# Recognition of a loop and strand on a clostridial dUTP diphosphatase

A phenylalanine projected from a loop of the target, a Clostridium dUTP diphosphatase, offering a broad nonpolar ring beside a lysine-rich strand. A 63-residue minibinder was modelled against this site. All structures and effects described here were computed, with predicted complexes assessed at their interface and nothing measured.

Target sequence: MKNLTLKIKMMDKNLTKIGGDILGEWYDLRCSDLISLNGQDIGISKMFERTKIKYKKGDILQLGLGIATELPEGYEAVINPRSSTFKNYGFLLTNSQGVIDCTYRGQWMAMVYCTRDGEISYNDRFLQFRIQKQQPLINIEFVDELSQTKRGEGGYGSTGVK

Starting binder sequence: MTYVEIVERVEAMVRSGEVDVKSMRPGDVIPLTDTIDVYMDDKGDPQLRVDVMGVHLIHDLSN

This is the structural model for those sequences.
Amino acid sequence: MKNLTLKIKMMDKNLTKIGGDILGEWYDLRCSDLISLNGQDIGISKMFERTKIKYKKGDILQLGLGIATELPEGYEAVINPRSSTFKNYGFLLTNSQGVIDCTYRGQWMAMVYCTRDGEISYNDRFLQFRIQKQQPLINIEFVDELSQTKRGEGGYGSTGVK
Amino acid sequence: MTYVEIVERVEAMVRSGEVDVKSMRPGDVIPLTDTIDVYMDDKGDPQLRVDVMGVHLIHDLSN
Repeated sequence: MKNLTLKIKMMDKNLTKIGGDILGEWYDLRCSDLISLNGQDIGISKMFERTKIKYKKGDILQLGLGIATELPEGYEAVINPRSSTFKNYGFLLTNSQGVIDCTYRGQWMAMVYCTRDGEISYNDRFLQFRIQKQQPLINIEFVDELSQTKRGEGGYGSTGVK
Repeated sequence: MTYVEIVERVEAMVRSGEVDVKSMRPGDVIPLTDTIDVYMDDKGDPQLRVDVMGVHLIHDLSN
């Protein structure tokens, strides 16, 4: 009956602190920095309050999220867009979902593909995260046959079509 | 020069009057370097614009 502790270092102390004690909900992540553009590190390390990035369709931005964490042992963080991210910014995460492993101590970052011209301001919320247990150790057994189930080969939506 | 240093320097130039934003009209641009300028936006607020390989970092100078 003990809550897990997530230790957060606000590497950018001007960001709104990660907040909320909402059980089972995701925590918002904010734009802190422009780290690289189109695969090139750009040497500009820090956005300010009242700063925005104006980007163009086709740009690939690596954005710093201004935090680092110590995840509890056996846990990882996953990072997704918010439901509004595409509407507001036209961003797609280039890796579909970010994963932060338990031992990572560096700044959290995200790489986004810009589907249109747009802008994002310093401290804007554009991603969200939760933590989850890591996959347990798995023994892999290769077999010629699988056991029978009611579902069998009829898989979910046996169509698989969008 | 880092983005922070650019912002701090331009803010100081505005405070001293070396960059005279008070005489600017919407659409005016004061170039500072090939990649740095100050422009007056459509709302009449002065903006610092830094071009980083075709992406613009925009800092609001009106505060």

In the starting model, the binder's first helix met that ring, target Phe48, while its fourth strand formed backbone hydrogen bonds with target Arg50, Lys52 and Lys54. Each mutant carried two binder substitutions and was compared with the working design, the best up to that point, which only a better mutant replaced.

## The paired strands and the adjoining helix

The first mutant changed Val52 to Phe and Ile58 to Leu. Val52 had rested against target Ile42 and Ile44, while Ile58 had paired with the backbone of target Lys52 and lain against Lys52 and Lys54. Following these substitutions, predicted binding was reduced. No reliable complex emerged. The ring may have been too bulky, or leucine less suited to a strand than β-branched isoleucine.

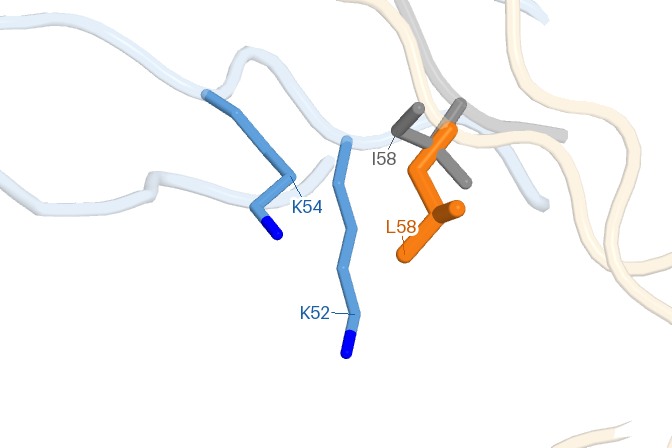
Ile58 to Leu near target Lys52 and Lys54, with the old side chain gray, the new one orange and target residues blue. Throughout, dashed lines are the polar contacts of just the one model drawn; the text goes by what most predictions agree on, which may be fewer bonds.

Asp60 to Asn was combined with Asn63 to Arg, where both original residues had touched target Arg50. The computed effect on binding, judged against the working design, was about neutral. Asn60 kept the backbone hydrogen bonds of Asp60, while Arg63 brought like charge near Arg50. The retained backbone pairing may have mattered more than charge here.

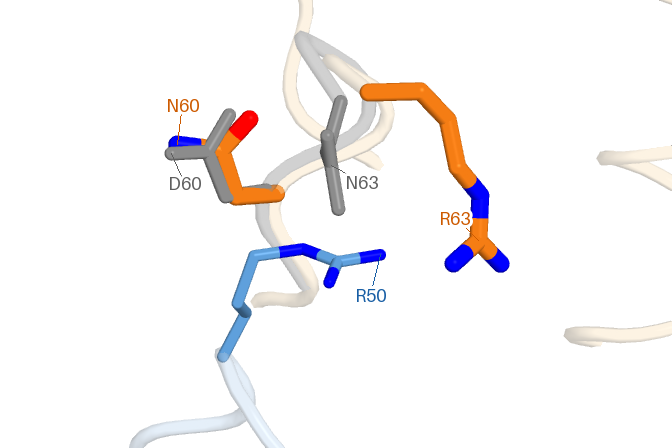
Asp60 to Asn and Asn63 to Arg beside target Arg50.

Val4 to Ile and Ile58 to Asn altered contacts with target Phe48 and the two target lysines, respectively. This mutant was predicted to bind far less strongly than the working design, and its placement was uncertain. Asparagine, a poor strand former, may have been an inadequate partner for the lysines' hydrocarbon stems.

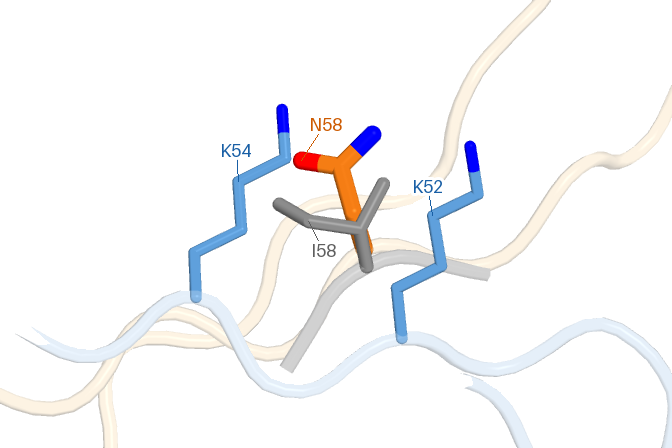
Ile58 to Asn near target Lys52 and Lys54.

Next came Tyr3 to Phe and His56 to Tyr. Tyr3 had touched target Ile44, Met47 and Thr51, hydrogen-bonding to the last, and His56 had paired with the backbone of target Lys54. Following the changes, predicted binding was enhanced, and the mutant became the working design. Phe3 lay against Phe48 and Thr51 and made a backbone hydrogen bond with Ile44. Tyr56 kept its pairing and added contact with Lys54, while binder Gly54 gained a hydrogen bond to target Lys56. Closer nonpolar contact at either ring could have explained the gain.

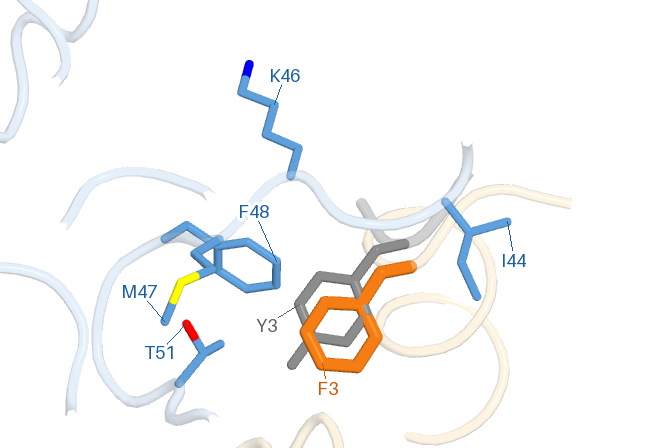
Tyr3 to Phe among target Ile44, Lys46, Met47, Phe48 and Thr51.

## Side chains facing the phenylalanine loop

Val7 to Ile and Leu57 to Asn replaced residues touching target Phe48 and Ser45, respectively. The modelled effect on binding was a large reduction, with no dependable arrangement of the chains. Asparagine may have been too polar for a position near target isoleucines, although crowding by Ile7 was also possible.

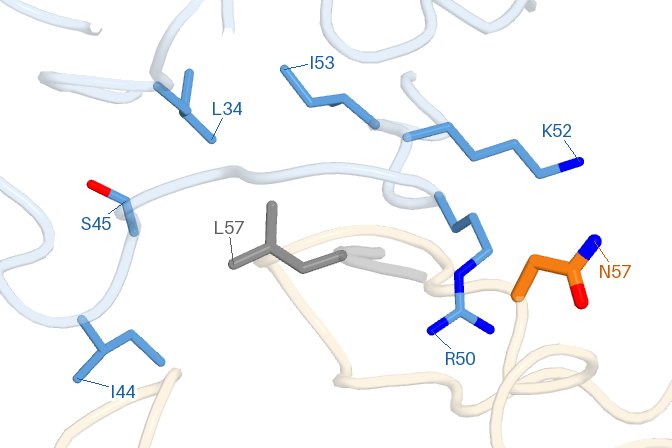
Leu57 to Asn, laid onto the earlier design's pose, near target Ile44, Ser45 and Ile53.

Phe3 to Met accompanied Asp60 to His. Phe3 had engaged target Ile44, Phe48 and Thr51, and Asp60 had hydrogen-bonded to target Arg50. The mutant was expected to bind far more weakly than the working design. His60 preserved those bonds, but Met3 retained only the Phe48 contact, suggesting that a flexible chain filled this space less well than a ring.

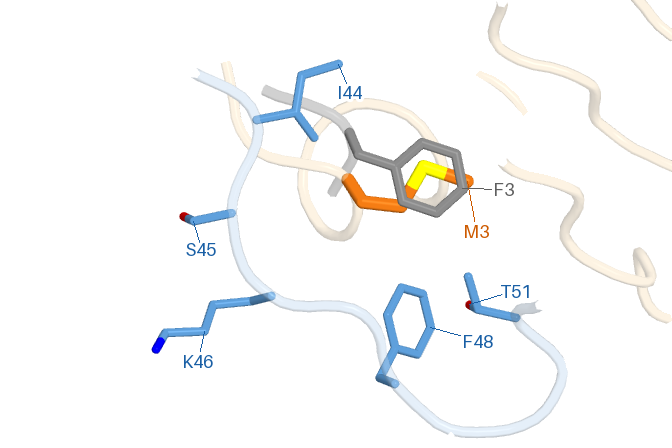
Phe3 to Met near target Ile44, Phe48 and Thr51.

Tyr56 to Trp was paired with His59 to Trp. Tyr56 had lain along target Lys54, and His59 against target Phe48, Arg50 and Thr51. Following these substitutions, predicted binding fell sharply. The complex could not be modelled with confidence, perhaps because one or both indole rings exceeded the available room.

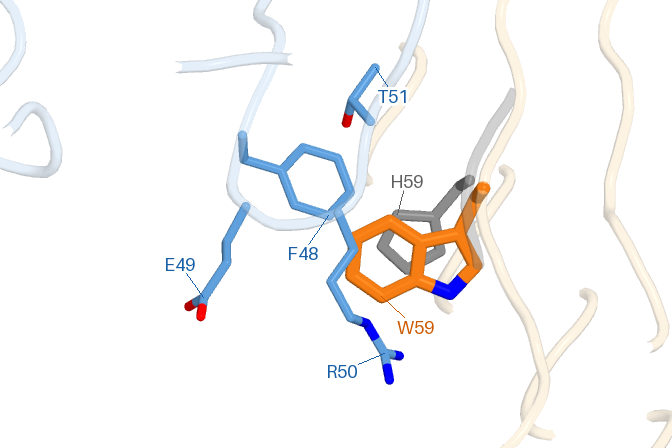
His59 to Trp beside target Phe48, Glu49, Arg50 and Thr51.

Phe3 to Tyr restored a hydroxyl to the ring beside target Phe48, while Leu57 to Asp replaced the side chain touching target Ser45. The computed effect on binding was a large reduction, and no trustworthy binding mode was found. Since the starting design had accommodated Tyr3, the cost of burying a charge at position 57 seemed the likelier cause.

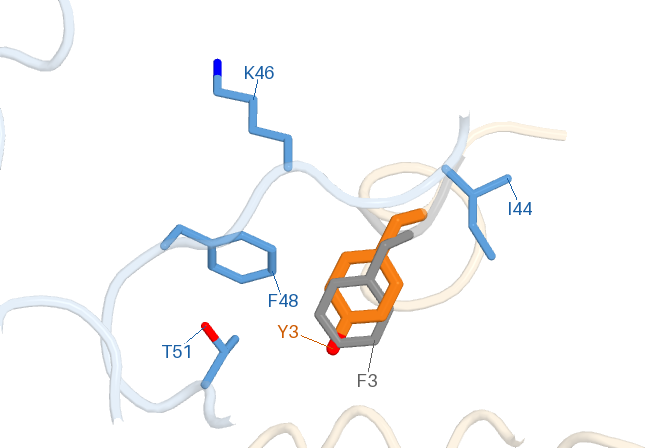
Phe3 to Tyr, laid onto the earlier design's pose, near target Ile44, Phe48 and Thr51.

Phe3 to Leu again changed the ring between target Phe48 and Thr51, now with Ser62 to His, at a residue hydrogen-bonded to target Arg50. This mutant was predicted to bind less strongly than the working design. Leu3, like methionine, kept only the Phe48 contact, and His62 merely grazed Arg50. Either loss could have contributed.

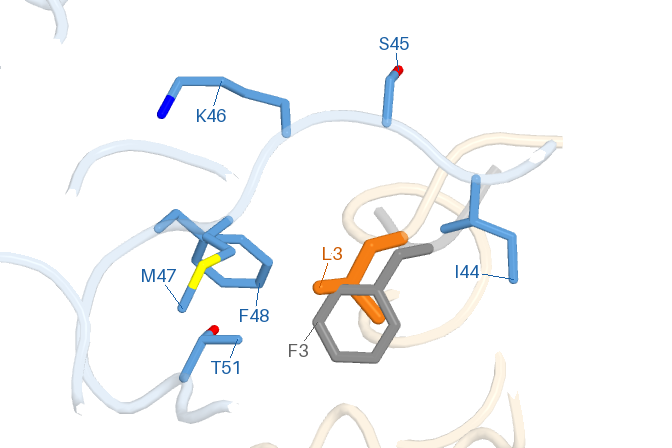
Phe3 to Leu near target Ile44, Phe48 and Thr51.

## Along the lysine-rich strand

Thr2 to Val changed a residue that had only brushed target Ile44, and Ile58 to Lys one lying across target Lys52 and Lys54. Following these substitutions, modelled binding was greatly reduced, and the binder had no well-defined position. Repulsion from the target lysines, added to the loss of isoleucine's shape, was a plausible cause.

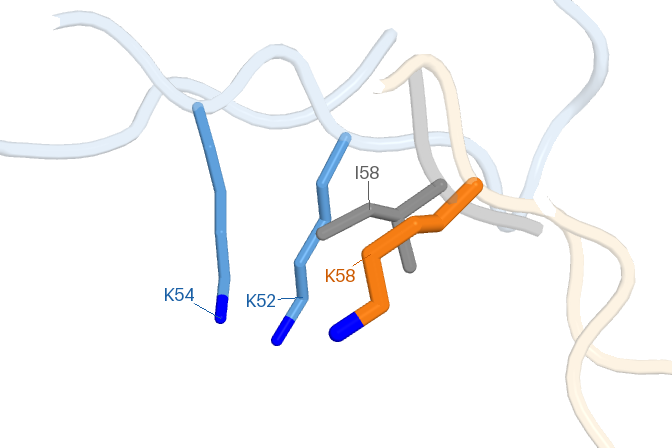
Ile58 to Lys near target Lys52 and Lys54.

Ile58 to Lys was also combined with Val55 to Tyr, where the valine had contacted target Leu37. The predicted effect on binding was again a large reduction, without a credible complex. The shared lysine substitution was the natural suspect, leaving the effect of binder Tyr55 unresolved.

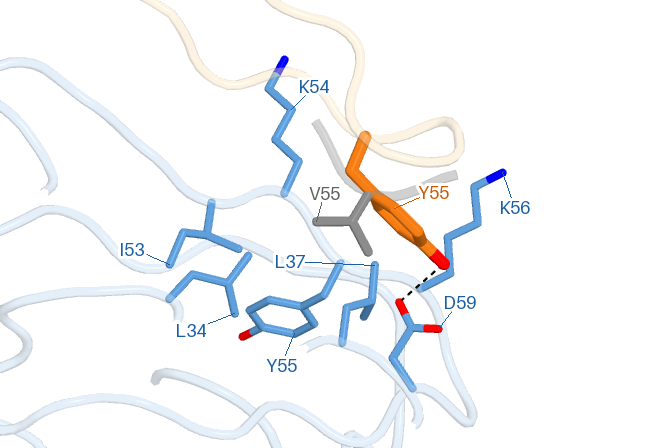
Val55 to Tyr near target Leu37, Ile53 and Tyr55.

Phe3 to Tyr and Tyr56 to Asn altered the rings resting on target Phe48 and Lys54, respectively. The mutant was computed to bind less strongly than the working design. Tyr3 regained its hydrogen bond to target Thr51 but lacked the backbone bond with Ile44. Asn56 maintained strand pairing without side-chain packing against Lys54. The result supported the Phe3 and Tyr56 combination without separating their contributions.

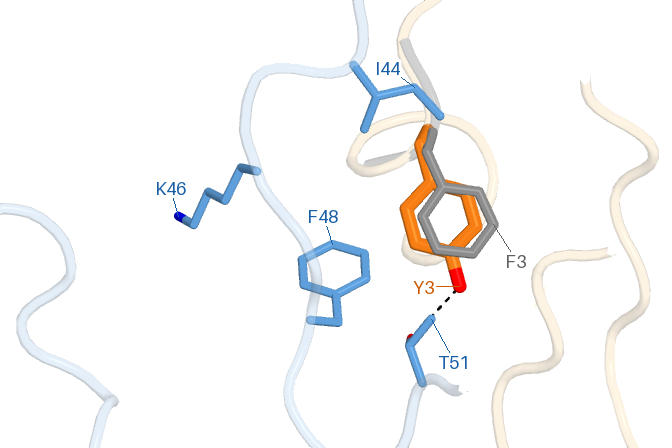
Phe3 to Tyr near target Ile44, Lys46, Phe48 and Thr51.

## Around Phe48 and Arg50, and out to Leu37

Val4 to Leu and His59 to Gln both changed neighbors of target Phe48. His59 had also touched target Arg50 and Thr51 and hydrogen-bonded to the Arg50 backbone. Following the substitutions, predicted binding was enhanced, and both entered the working design. Each new residue still met Phe48, and Gln59 hydrogen-bonded to target Thr51 and the Glu49 backbone. Leucine's greater reach and helix preference may have helped, as may the new bonds.

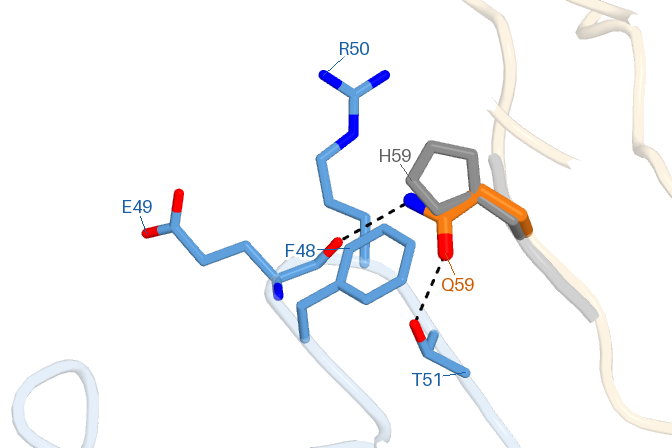
His59 to Gln beside target Phe48, Glu49, Arg50 and Thr51.

Met53 to Ser came with Asp60 to Thr. Met53 had spanned target Leu37, Gln40 and Ile42, and Asp60 now formed both a backbone hydrogen bond and a salt bridge with target Arg50. The modelled effect on binding was a large reduction. Ser53 scarcely reached Leu37, and Thr60 touched Arg50 with neither bond. Lost nonpolar coverage and shortened strand pairing could both have been costly.

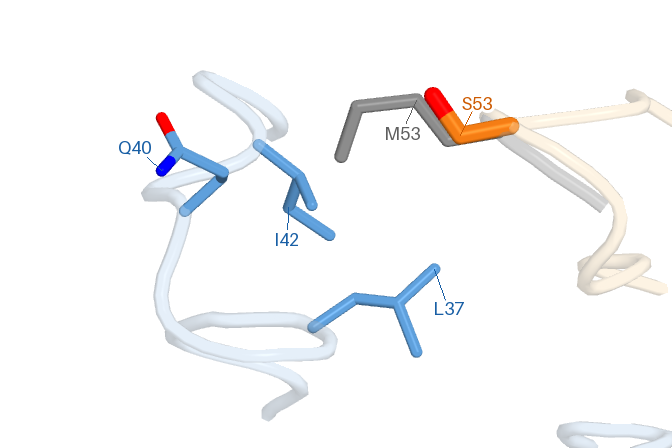
Met53 to Ser near target Leu37, Gln40 and Ile42.

Asp51 to Asn changed a binder residue without steady target contact, while Gln59 to Phe replaced the side chain touching target Phe48 and hydrogen-bonded to Glu49 and Thr51. The mutant was predicted to bind more strongly and became the working design. Phe59 lay against Phe48, Arg50 and Thr51, although binder Met53, Tyr56 and Asp60 lost some packing. A ring smaller than tryptophan's may have fitted well enough to outweigh the lost hydrogen bonds. Asn51 remained without steady contact, but an indirect contribution was not excluded.

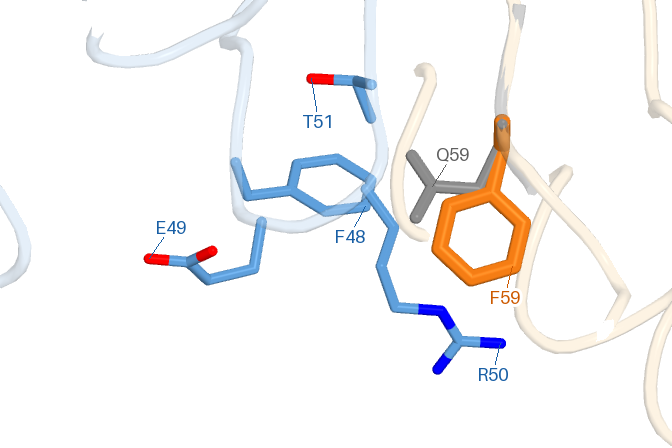
Gln59 to Phe beside target Phe48, Glu49, Arg50 and Thr51.

Val7 to Met and Ser62 to Glu replaced residues that had, respectively, touched target Phe48 and hydrogen-bonded to target Arg50. Following these changes, predicted binding was greatly reduced. Met7 still met Phe48, and Glu62 exchanged the hydrogen bond for packing and a salt bridge with Arg50. These contacts did not explain so large a loss.

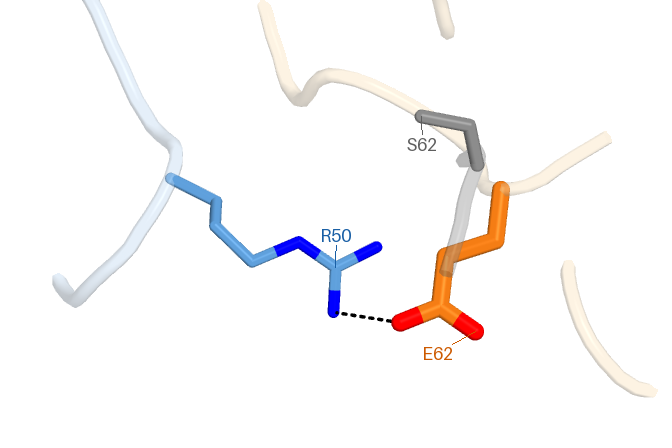
Ser62 to Glu beside target Arg50.

## The turn and its flanking strands

Gly54 to Glu was combined with Tyr56 to Trp. Gly54 had made a backbone hydrogen bond to target Lys56, and Tyr56 had paired with target Lys54. The computed effect on binding, against the working design, was a reduction. Trp56 kept the pairing, but Glu54 hardly touched Lys56 despite their opposite charges. The turn may have needed a backbone geometry that glycine adopted more easily.

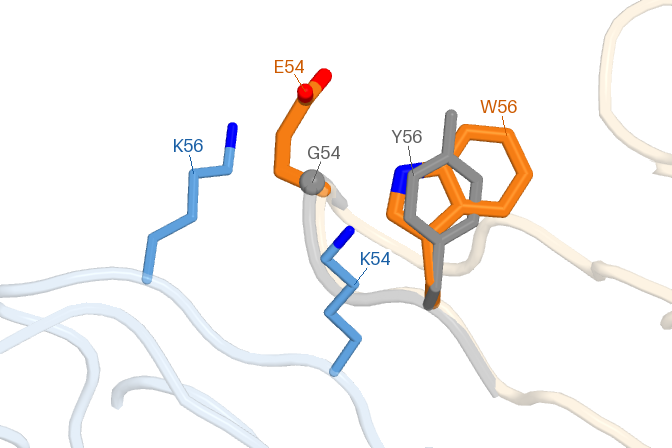
Gly54 to Glu and Tyr56 to Trp near target Lys54 and Lys56.

Val52 to Asn and Leu57 to Ala replaced side chains resting on target Ile42 and Ser45, respectively. This mutant was predicted to bind far less strongly than the working design. Asn52 contacted target Ile44 instead, and Ala57 made only glancing contact with target Lys52 and Ile53. Loss of nonpolar bulk beside the target's isoleucines was a likely reason.

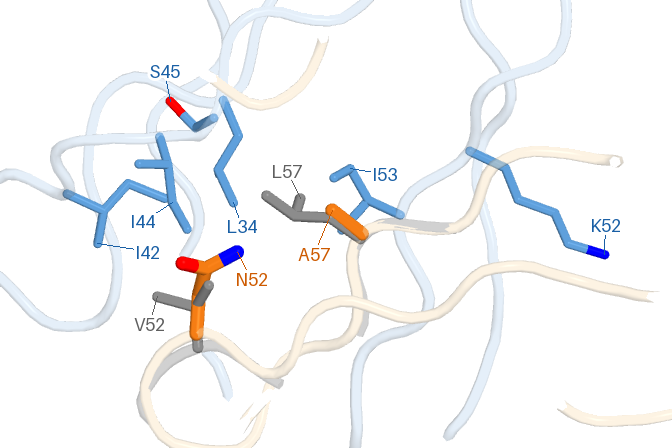
Val52 to Asn and Leu57 to Ala near target Ile42, Ile44, Ser45 and Ile53.

## What the site asked of a binder

The best design carried Tyr3 to Phe, Val4 to Leu, Asp51 to Asn, His56 to Tyr and His59 to Phe. Its interface was modelled with confidence, and its predicted binding was far better than that of the starting design.

Final binder sequence: MTFLEIVERVEAMVRSGEVDVKSMRPGDVIPLTDTIDVYMDDKGDPQLRVNVMGVYLIFDLSN

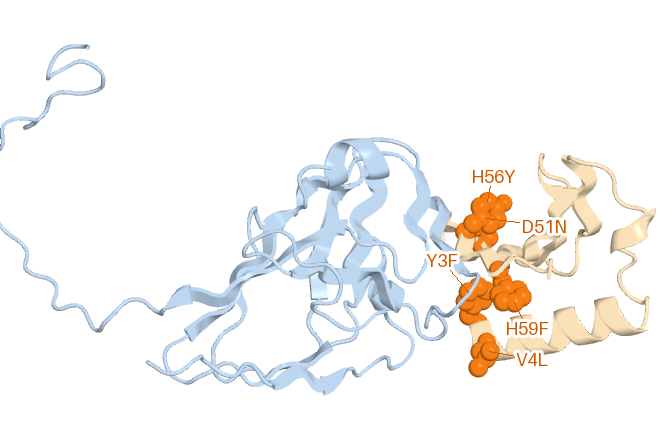
The whole final complex, with the target pale blue, the binder pale orange and side chains differing from the start as orange spheres.

The predictions favored a nonpolar enclosure for target Phe48, with phenylalanines at binder positions 3 and 59, leucine at 4 and valine at 7. They also favored continuous backbone pairing from binder Tyr56, Ile58 and Asp60 to target Lys54, Lys52 and Arg50, with Gly54 and Ser62 hydrogen-bonding at either end. Binder Val52, Met53 and Val55 supplied nonpolar cover for target Ile42 and Leu37, and Leu57 supplied bulk beside target Ser45.

Because substitutions came in pairs, the cautions were inferences. The predictions argued against replacing Ile58, even with leucine, and against small or polar residues at 57. They also disfavored aliphatic chains at 3, polar ones at 52 and 53, and tryptophan at 56 or 59. Added charges opposite to the target's brought no predicted gain in the mutants that carried them, so the favored approach was to preserve the strand pairing and fit nonpolar side chains closely around it.